# Tuning a nanobody against phosphoribosylglycinamide formyltransferase

Target, phosphoribosylglycinamide formyltransferase from Bacillota: MAKKRIVVFASGRGSNAEALYKATKDGAINGEFVGAVCDKPDAPFVLTAKSWNIPVIVADRGSFATQADFEAYITERIAPLRADLICLAGFMRILSGRFIKPYENRIINIHPALLPSFKGLHGQKQAFDAGVKIAGCTVHFVVPDMDAGPIIVQDTVPVLEEDTADTLAARILTKEHPAYIKAVSLFCDDKLEVAGNKVRIKA

Starting nanobody: QLQLVESGGGLVQAGGSLRLSCTASGSAYLMGWFRQGPGKEREFVASINVRKGRTYYVDSVKGRFTISRDNAKNTLYLQMNSLKSEDTAVYYCAALKNPHSLTIDHWGKGTRVTVSS

A model of the two together, with the target as the first chain:
């Protein structure tokens, strides 16, 4: 069975991208990183991804007049990589429907909240400030509506009385890496079936 | 061609400190430290934007390690405090001259850090 070709997108440290990369190397994911995209030229992810000896596309949004030009630049440069899957791993730009459509059901994201609650930036801080007792993370397919695509995997953590927003975020992160690895492994094994707004995991 | 020379590794007891240095022969845009533990893949430790000074750290070293640069000496430092046995690794200095390069432009040869318990 041919390995799935993965392109990963990140804006910062890319800790989820590192976890996925390691999982492809140790065999937990039957897939191969074939490229990376970063929208921040000085993000540590640029160094990390280049250290993997794969193509790294740096696309500084500020260098483009429009969102469409920015997305076209990325599309042109990842097309030769023939990605089966795009993984968003702390990528802070919203992708347009024009970008997403050719990759329908082939873009996966992780969000540090229990979707559909706490969409958008800083989901773990939103959850903390709202006073929830249970928080977590969600791995989902990307659709044009932000944080609204079919859910693949969720995992939970308790919110402790002594927590700060930062300690809660750290606890959520302990579940993010395994959850993302699980979701991508299922995709790479052809175990995911999208039916409407739901995902079935095949036997 | 940018050349990187690391130094400062050694044997240290858990809880101890070391300071790694990396002297560059030319300018770089982004510099960082990576490490490779026994039987593991090389992993990111810390980075610094040369012009802006912005720094980043892997979570396992936050609060214990400090990356810095001396512009006059063109030297990158990694101050490692409160060392743990899991910090045992070969530490590599890395640099990029250009964000659009396909790979890291330059690596050092590495400097070994061994943390005894």
């Amino acid at each position: 069975m041919a390995k799935k070709r993965i392109v990963v997108f990140a804006s910062g440290r890319g800790s989820n991208a590192e976890a996925l990369y390691k999982a492809t190397k140790d065999g937990a994911i039957n897939g191969e990183f074939v490229g990376a995209v970063c929208d921040k030229p000085d993000a540590p992810f640029v160094l990390t991804a280049k250290s993997w000896n794969i193509p790294v596309i740096v696309a500084d949004r500020g260098s483009f007049a429009t969102q469409a030009d920015f997305e076209a630049y990325i599309t042109e440069r990842i097309a030769p990589l023939r990605a089966d899957l795009i993984c968003l791993a702390g990528f802070m730009r919203i992708l347009s429907g024009r970008f997403i459509k050719p990759y329908e059901n082939r873009i996966i994201n992780i969000h540090p909240a229990l979707l559909p609650s706490f969409k958008g930036l800083h989901g773990q801080k939103q959850a903390f400030d709202a006073g929830v007792k249970i928080a977590g993370c969600t791995v989902h397919f990307v659709v044009p509506d932000m944080d609204a695509g079919p859910i693949i995997v969720q995992d939970t953590v308790p919110v402790l009385e002594e927590d700060t927003a930062d300690t809660l975020a750290a606890r959520i992160l302990t579940k993010e890496h395994p959850a993302y690895i699980k979701a991508v492994s299922l995709f790479c094994d052809d175990k995911l079936e999208v039916a409407g707004n739901k995902v079935r995991i095949k036997a | 061609q940018l050349q990187l020379v690391e130094s400062g590794g050694g044997l240290v007891q858990a809880g101890g400190s070391l300071r790694l240095s990396c002297t560059a022969s030319g300018s770089a845009y982004l510099m960082g430290w990576f490490r490779q533990g026994p039987g593991k893949e090389r992993e990111f430790v810390a980075s610094i934007n040369v012009r802006k000074g912005r720094t980043y750290y892997v979570d396992s070293v936050k609060g214990r390690f400090t990356i810095s640069r001396d512009n006059a000496k063109n030297t990158l430092y990694l101050q490692m405090n409160s060392l743990k046995s899991e910090d045992t690794a070969v530490y590599y200095c890395a640099a990029l001259k250009n964000p659009h390069s396909l790979t890291i432009d330059h690596w050092g040869k590495g400097t070994r850090v061994t943390v005894s318990s």

The site centred on a target loop carrying Pro41 and Asp42 and the helix after it, which presented Pro44, Leu47, Thr48, Lys50 and Ser51, with Val58 on a nearby strand. It was a largely nonpolar patch with an acid at one end and a base at the other.

All structures here were modelled, so every effect on binding is a prediction rather than a measurement. Numbering is sequential along each chain, with no antibody scheme. Each trial was compared with the reference, the best design up to that point.

## Trial 1: Leu96Val

Binder Leu96 lay against target Leu47 and Lys50. In the models, the Leu96Val change seemed to do nothing, and it was set aside. Valine kept Lys50 but lost Leu47, suggesting that leucine's full reach was unnecessary.

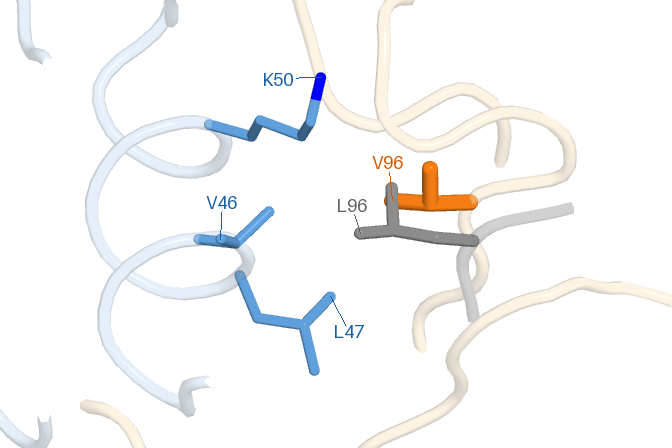
Leu96Val, with the old side chain gray, the new one orange, and target Val46, Leu47 and Lys50 blue. Dashes in these pictures mark polar contacts in a single prediction; the text follows the consensus of the predictions, so the two can differ.

## Trial 2: Leu96Gly

The same leucine, beside target Leu47 and Lys50, became glycine. What Leu96Gly did, basically, was sharply reduce predicted binding. The binder could not be placed reliably. Since valine was tolerated, this position probably needed some side chain to fill space or steady the backbone.

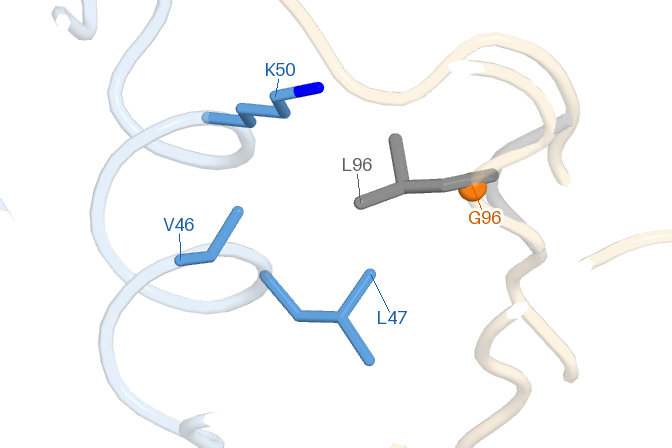
Leu96Gly beside target Val46, Leu47 and Lys50.

## Trial 3: Leu30Ile + Tyr56Ile + Pro99Ile + Ile104Ala

Binder Leu30 touched target Asp42 and Leu47, Tyr56 covered target Pro44, Pro99 only skimmed the surface, and Ile104 met target Leu47, Lys50 and Ser51. With the reference as the baseline, these changes greatly lowered predicted affinity. No trustworthy complex emerged, and no single change could be blamed.

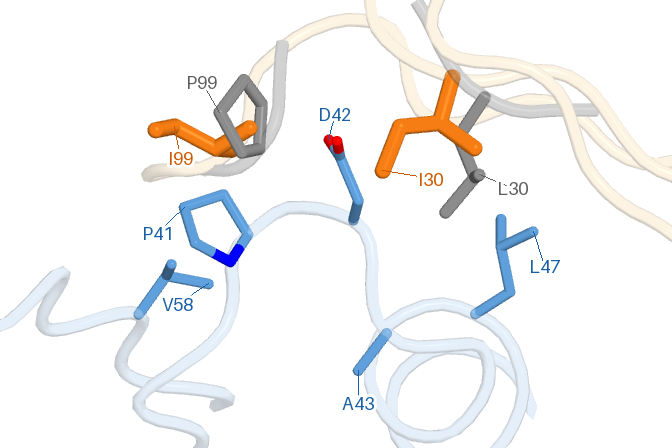
Leu30Ile + Pro99Ile with target Pro41, Asp42, Ala43, Leu47 and Val58.

## Trial 4: Asn49Arg

Binder Asn49 was hydrogen-bonded to target Asp42. The Asn49Arg change seemed to do nothing for predicted binding. Arginine rested against Asp42 without forming a salt bridge, perhaps because binder Arg54 already paired with that acid.

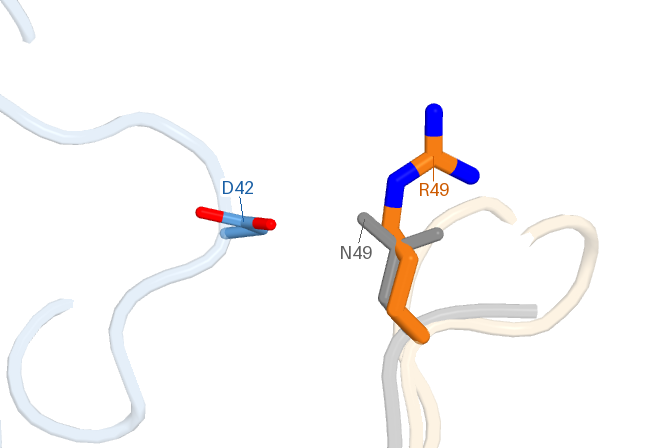
Asn49Arg next to target Asp42.

## Trial 5: Leu30Met + Asn49Arg + Leu102Ile + Thr103Asp

Binder Leu30 and Asn49 both met target Asp42, Leu30 also reached target Leu47, and Leu102 and Thr103 grazed the area around target Lys50. What this set did, basically, was leave predicted binding as it was, so the starting design remained the reference.

Binder Arg49 and Lys52 now formed salt bridges with Asp42, while Met30 and Leu96 lost contact with target Leu47. The added charge pairing may have been offset by poorer nonpolar packing.

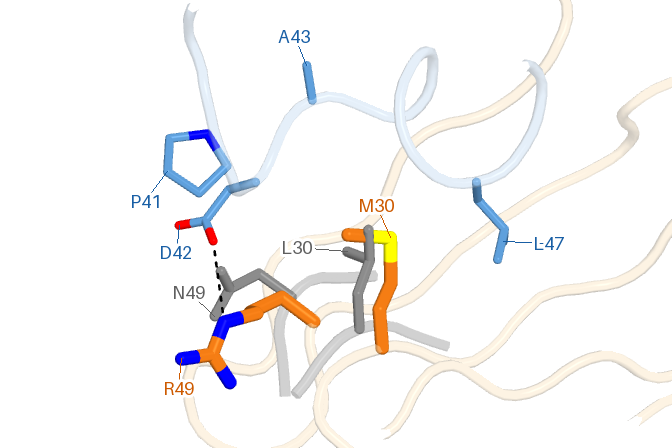
Leu30Met + Asn49Arg with target Pro41, Asp42, Ala43 and Leu47.

## Trial 6: Thr103Gly

Binder Thr103 only brushed target Lys50 and Asn53. Against the reference, Thr103Gly raised predicted affinity, and it was carried forward. Glycine still hardly met Lys50, and binder Asn49 lost its hydrogen bond to target Asp42. The contacts did not explain the gain, though extra backbone freedom may have helped.

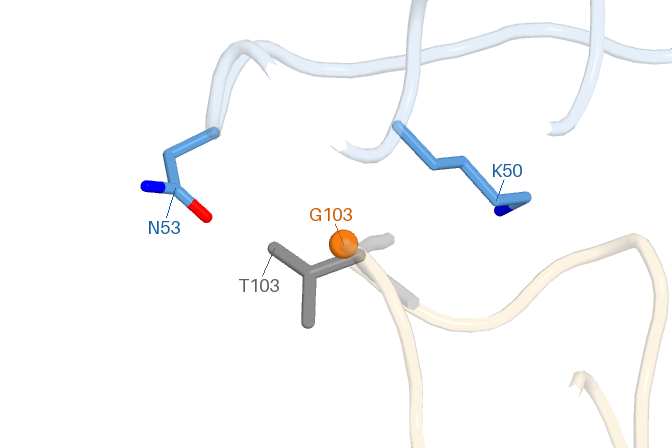
Thr103Gly near target Lys50 and Asn53.

## Trial 7: Tyr29Lys + Tyr56Met + Leu96Gly + Ser101Arg

Binder Tyr29 was hydrogen-bonded to the backbone of target Pro41, and Tyr56 covered target Pro44. Binder Leu96 met target Leu47 and Lys50, and Ser101 shared a backbone hydrogen bond with that lysine. These changes seemed to hurt predicted binding badly. The models settled on no reliable arrangement. Leu96Gly had been damaging alone and was a plausible cause, but the other changes could have contributed.

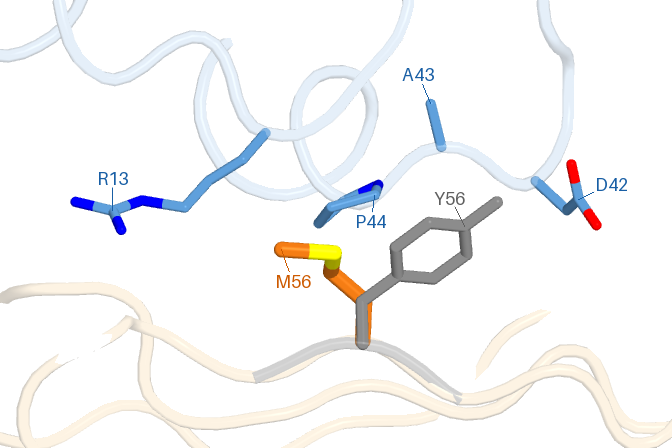
Tyr56Met, with the variant laid onto the earlier design's pose, beside target Arg13, Asp42, Ala43 and Pro44.

## Trial 8: Asn49Thr

In this reference, binder Asn49 simply leaned on target Asp42. What Asn49Thr did, basically, was leave modelled binding unchanged, and it was not kept. Threonine made the same contact. Together with the arginine result, that suggested a tolerant position.

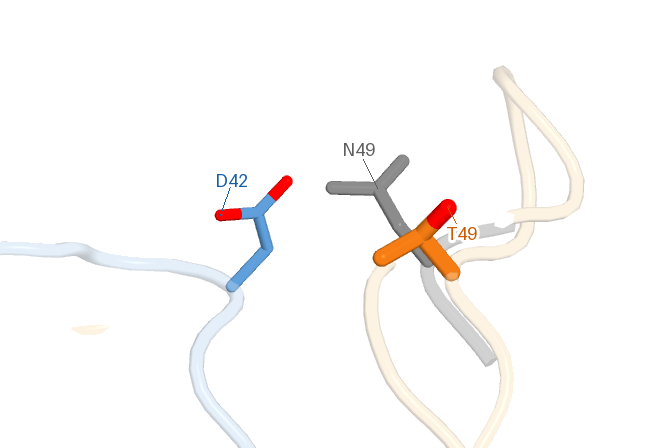
Asn49Thr next to target Asp42.

## Trial 9: Leu30Val + Leu96Asp + His100Tyr + Leu102Gly

Binder Leu30 touched target Asp42, Val46 and Leu47, and Leu96 touched target Leu47 and Lys50. Binder His100 and Leu102 made only glancing contacts, including target Val58 and Ile54 respectively. With the reference as the baseline, the set raised predicted affinity and became the new reference.

Asp96 formed a salt bridge with target Lys50, and Tyr100 settled against target Pro41 and Val58, while Val30 and Gly102 made little contact. Binder Lys52 paired with target Asp42, Asn98 gained a backbone hydrogen bond with target Lys50, and Pro99 closed onto target Pro41, although Tyr29 lost its bond there. An acid facing a lysine and a larger ring over nonpolar residues both made chemical sense, but neither change was tested alone.

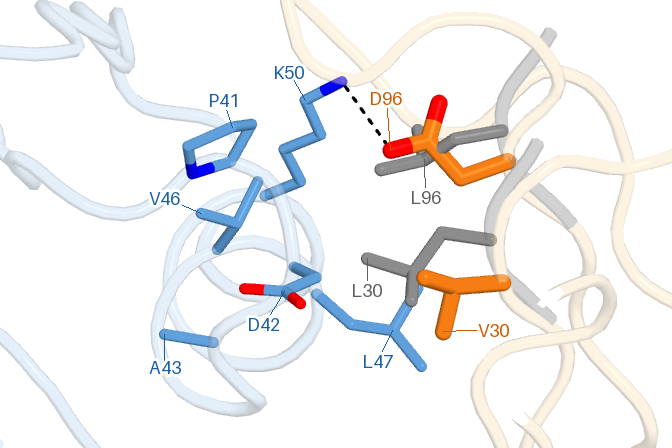
Leu96Asp + Leu30Val with target Pro41, Asp42, Ala43, Val46, Leu47 and Lys50.

## Trial 10: Ser47Ile

Binder Ser47 sat just within reach of target Pro44 and Leu47. The Ser47Ile change seemed to hurt predicted binding severely. Isoleucine pressed against target Leu47 and Lys50, and the binder shifted. Its Phe34 left target Leu47, its Tyr56 left target Pro44, and its Asp59 lost a salt bridge with target Arg13. There was probably no room for the larger side chain, and the new contacts did not compensate.

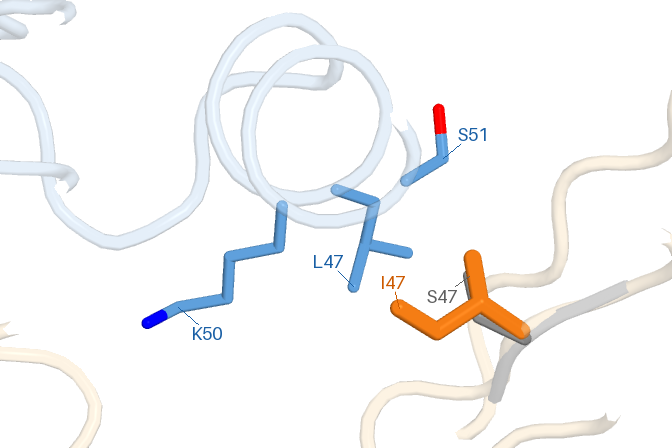
Ser47Ile, with the old binder laid onto the new pose, beside target Leu47, Lys50 and Ser51.

## Trial 11: Pro99Gly

Binder Pro99 rested on target Pro41 and shared a backbone hydrogen bond with target Lys50. What Pro99Gly did, basically, was reduce predicted binding by a wide margin. Glycine made only faint contact. Binder Asn98 lost its bond to Lys50, and Tyr100 gained one but came off Pro41. Proline's rigid ring had probably held this stretch of loop in register.

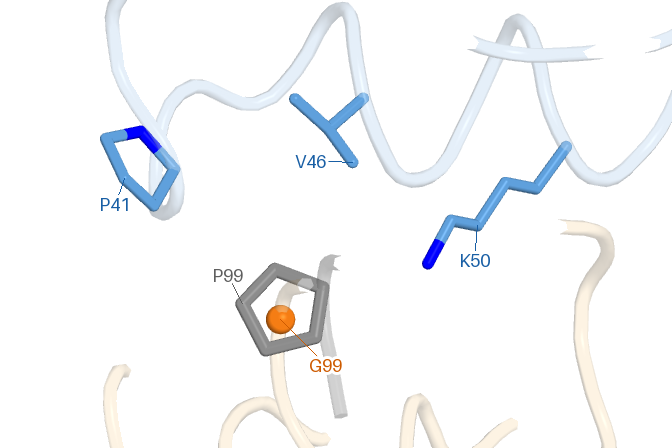
Pro99Gly with target Pro41, Val46 and Lys50.

## Trial 12: Asp96Trp

Binder Asp96 was salt-bridged to target Lys50. Relative to the reference, Asp96Trp greatly lowered predicted affinity. Tryptophan spread over target Val46, Leu47 and Lys50, but the salt bridge vanished and the binder moved, separating its Lys52 from target Asp42. Both the lost charge and the added bulk may have mattered.

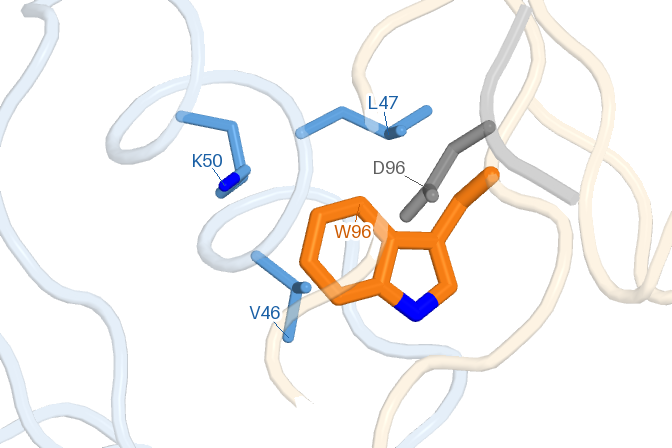
Asp96Trp beside target Val46, Leu47 and Lys50.

## Trial 13: Gly103Thr

Binder Gly103, which grazed target Lys50, went back to threonine. The Gly103Thr change seemed to do nothing to predicted binding, so glycine stayed. Threonine made similarly slight contact, and binder Ser101 lost its backbone hydrogen bond with Lys50. Glycine's earlier advantage may have depended on neighbouring residues that had since changed.

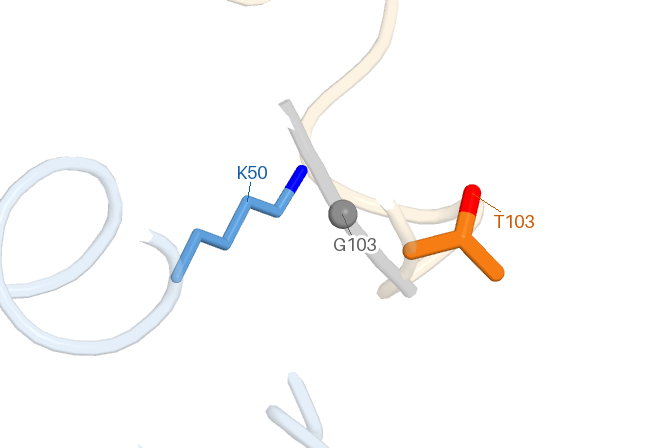
Gly103Thr near target Lys50.

## Trial 14: Ile104Val

Binder Ile104 lay across target Leu47, Lys50 and Ser51. What Ile104Val did, basically, was boost predicted binding, and this design became the reference. Valine itself had no consistent contact with the target. Binder Val30 and Asn49 now met target Asp42, and Arg54 replaced Lys52 as that acid's salt-bridge partner. Trimming the side chain may have let the binder seat better around Asp42.

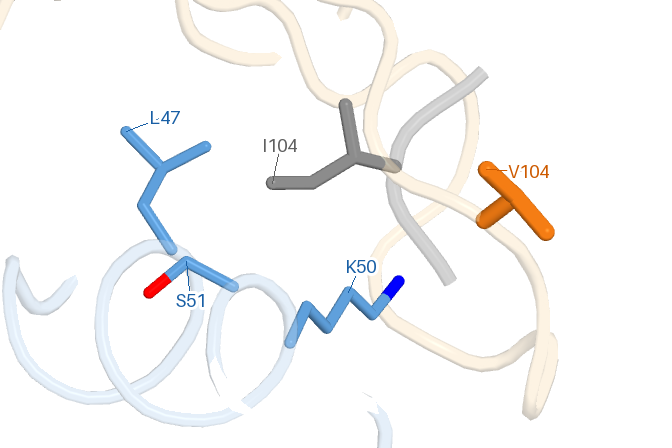
Ile104Val with target Leu47, Lys50 and Ser51.

## Trial 15: Ser101Thr

Binder Ser101 shared a backbone hydrogen bond with target Lys50. Compared with the reference, Ser101Thr kept predicted affinity at baseline and was not adopted. Threonine had no lasting target contact, while binder Glu41 picked up target Lys22. The hydrogen bond was apparently dispensable or compensated for.

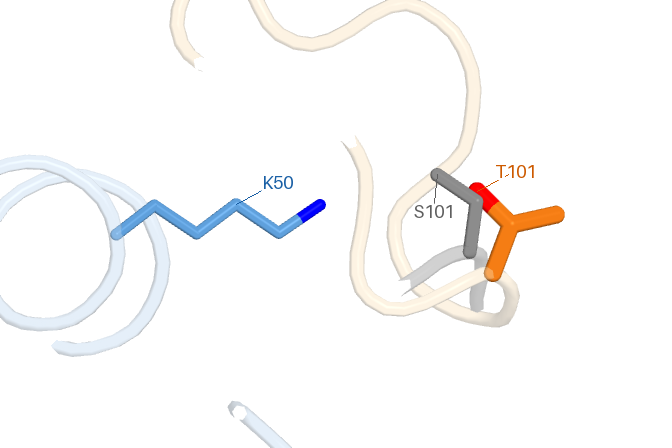
Ser101Thr near target Lys50.

## Trial 16: Asp96Trp with Val104 in place

Binder Asp96 was still paired with target Lys50. The Asp96Trp change seemed to hurt predicted binding heavily here too. Tryptophan again traded the salt bridge for contact with target Val46, Leu47 and Lys50. Binder Tyr56 and Asn98 lost their hydrogen bonds with target Asp42 and Lys50, respectively. Extra nonpolar surface appeared a poor substitute for a compact, charge-matched residue.

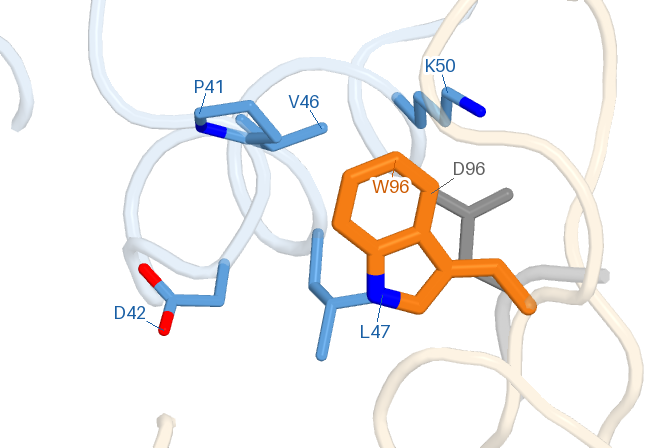
Asp96Trp with target Pro41, Asp42, Val46, Leu47 and Lys50.

## Final design: Leu30Val + Leu96Asp + His100Tyr + Leu102Gly + Thr103Gly + Ile104Val

The best design came from trial 14. It was predicted to bind far better than the starting nanobody, and its interface was modelled with confidence.

Final nanobody: QLQLVESGGGLVQAGGSLRLSCTASGSAYVMGWFRQGPGKEREFVASINVRKGRTYYVDSVKGRFTISRDNAKNTLYLQMNSLKSEDTAVYYCAADKNPYSGGVDHWGKGTRVTVSS

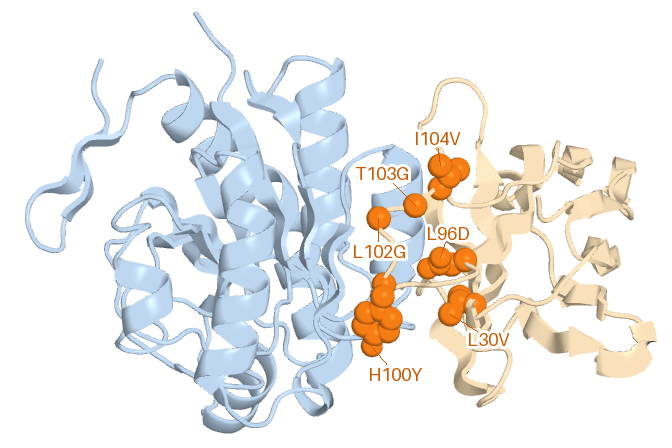
The final complex, with the target pale blue, the binder pale orange, and side chains that differ from the start as orange spheres.

## What this target wants from a binder

The predictions favored a binder that answered both charges of the site and covered the nonpolar surface between them. Target Asp42 took a salt bridge from binder Arg54 and hydrogen bonds from Asn49 and Tyr56. Target Lys50 took a salt bridge from binder Asp96 and backbone hydrogen bonds involving Asn98 and Ser101.

Rings supplied most of the cover. Binder Tyr29 and Pro99 lay on target Pro41, Phe44 and Tyr56 on target Pro44, Phe34 on target Leu47 and Thr48, Tyr100 on target Val58, and Trp107 on target Ser51. Of these, only Pro99 was tested alone.

On the binder, the models favored a compact side chain at 96, aspartate in the best design, along with proline at 99, a small residue at 47, and valine over isoleucine at 104. Position 49 accepted arginine or threonine, 101 accepted threonine, and glycine at 103 helped only in the earlier setting. The predictions argued against glycine at 96 or 99, tryptophan at 96, and isoleucine at 47. Those last two added local contacts but disturbed others across the interface.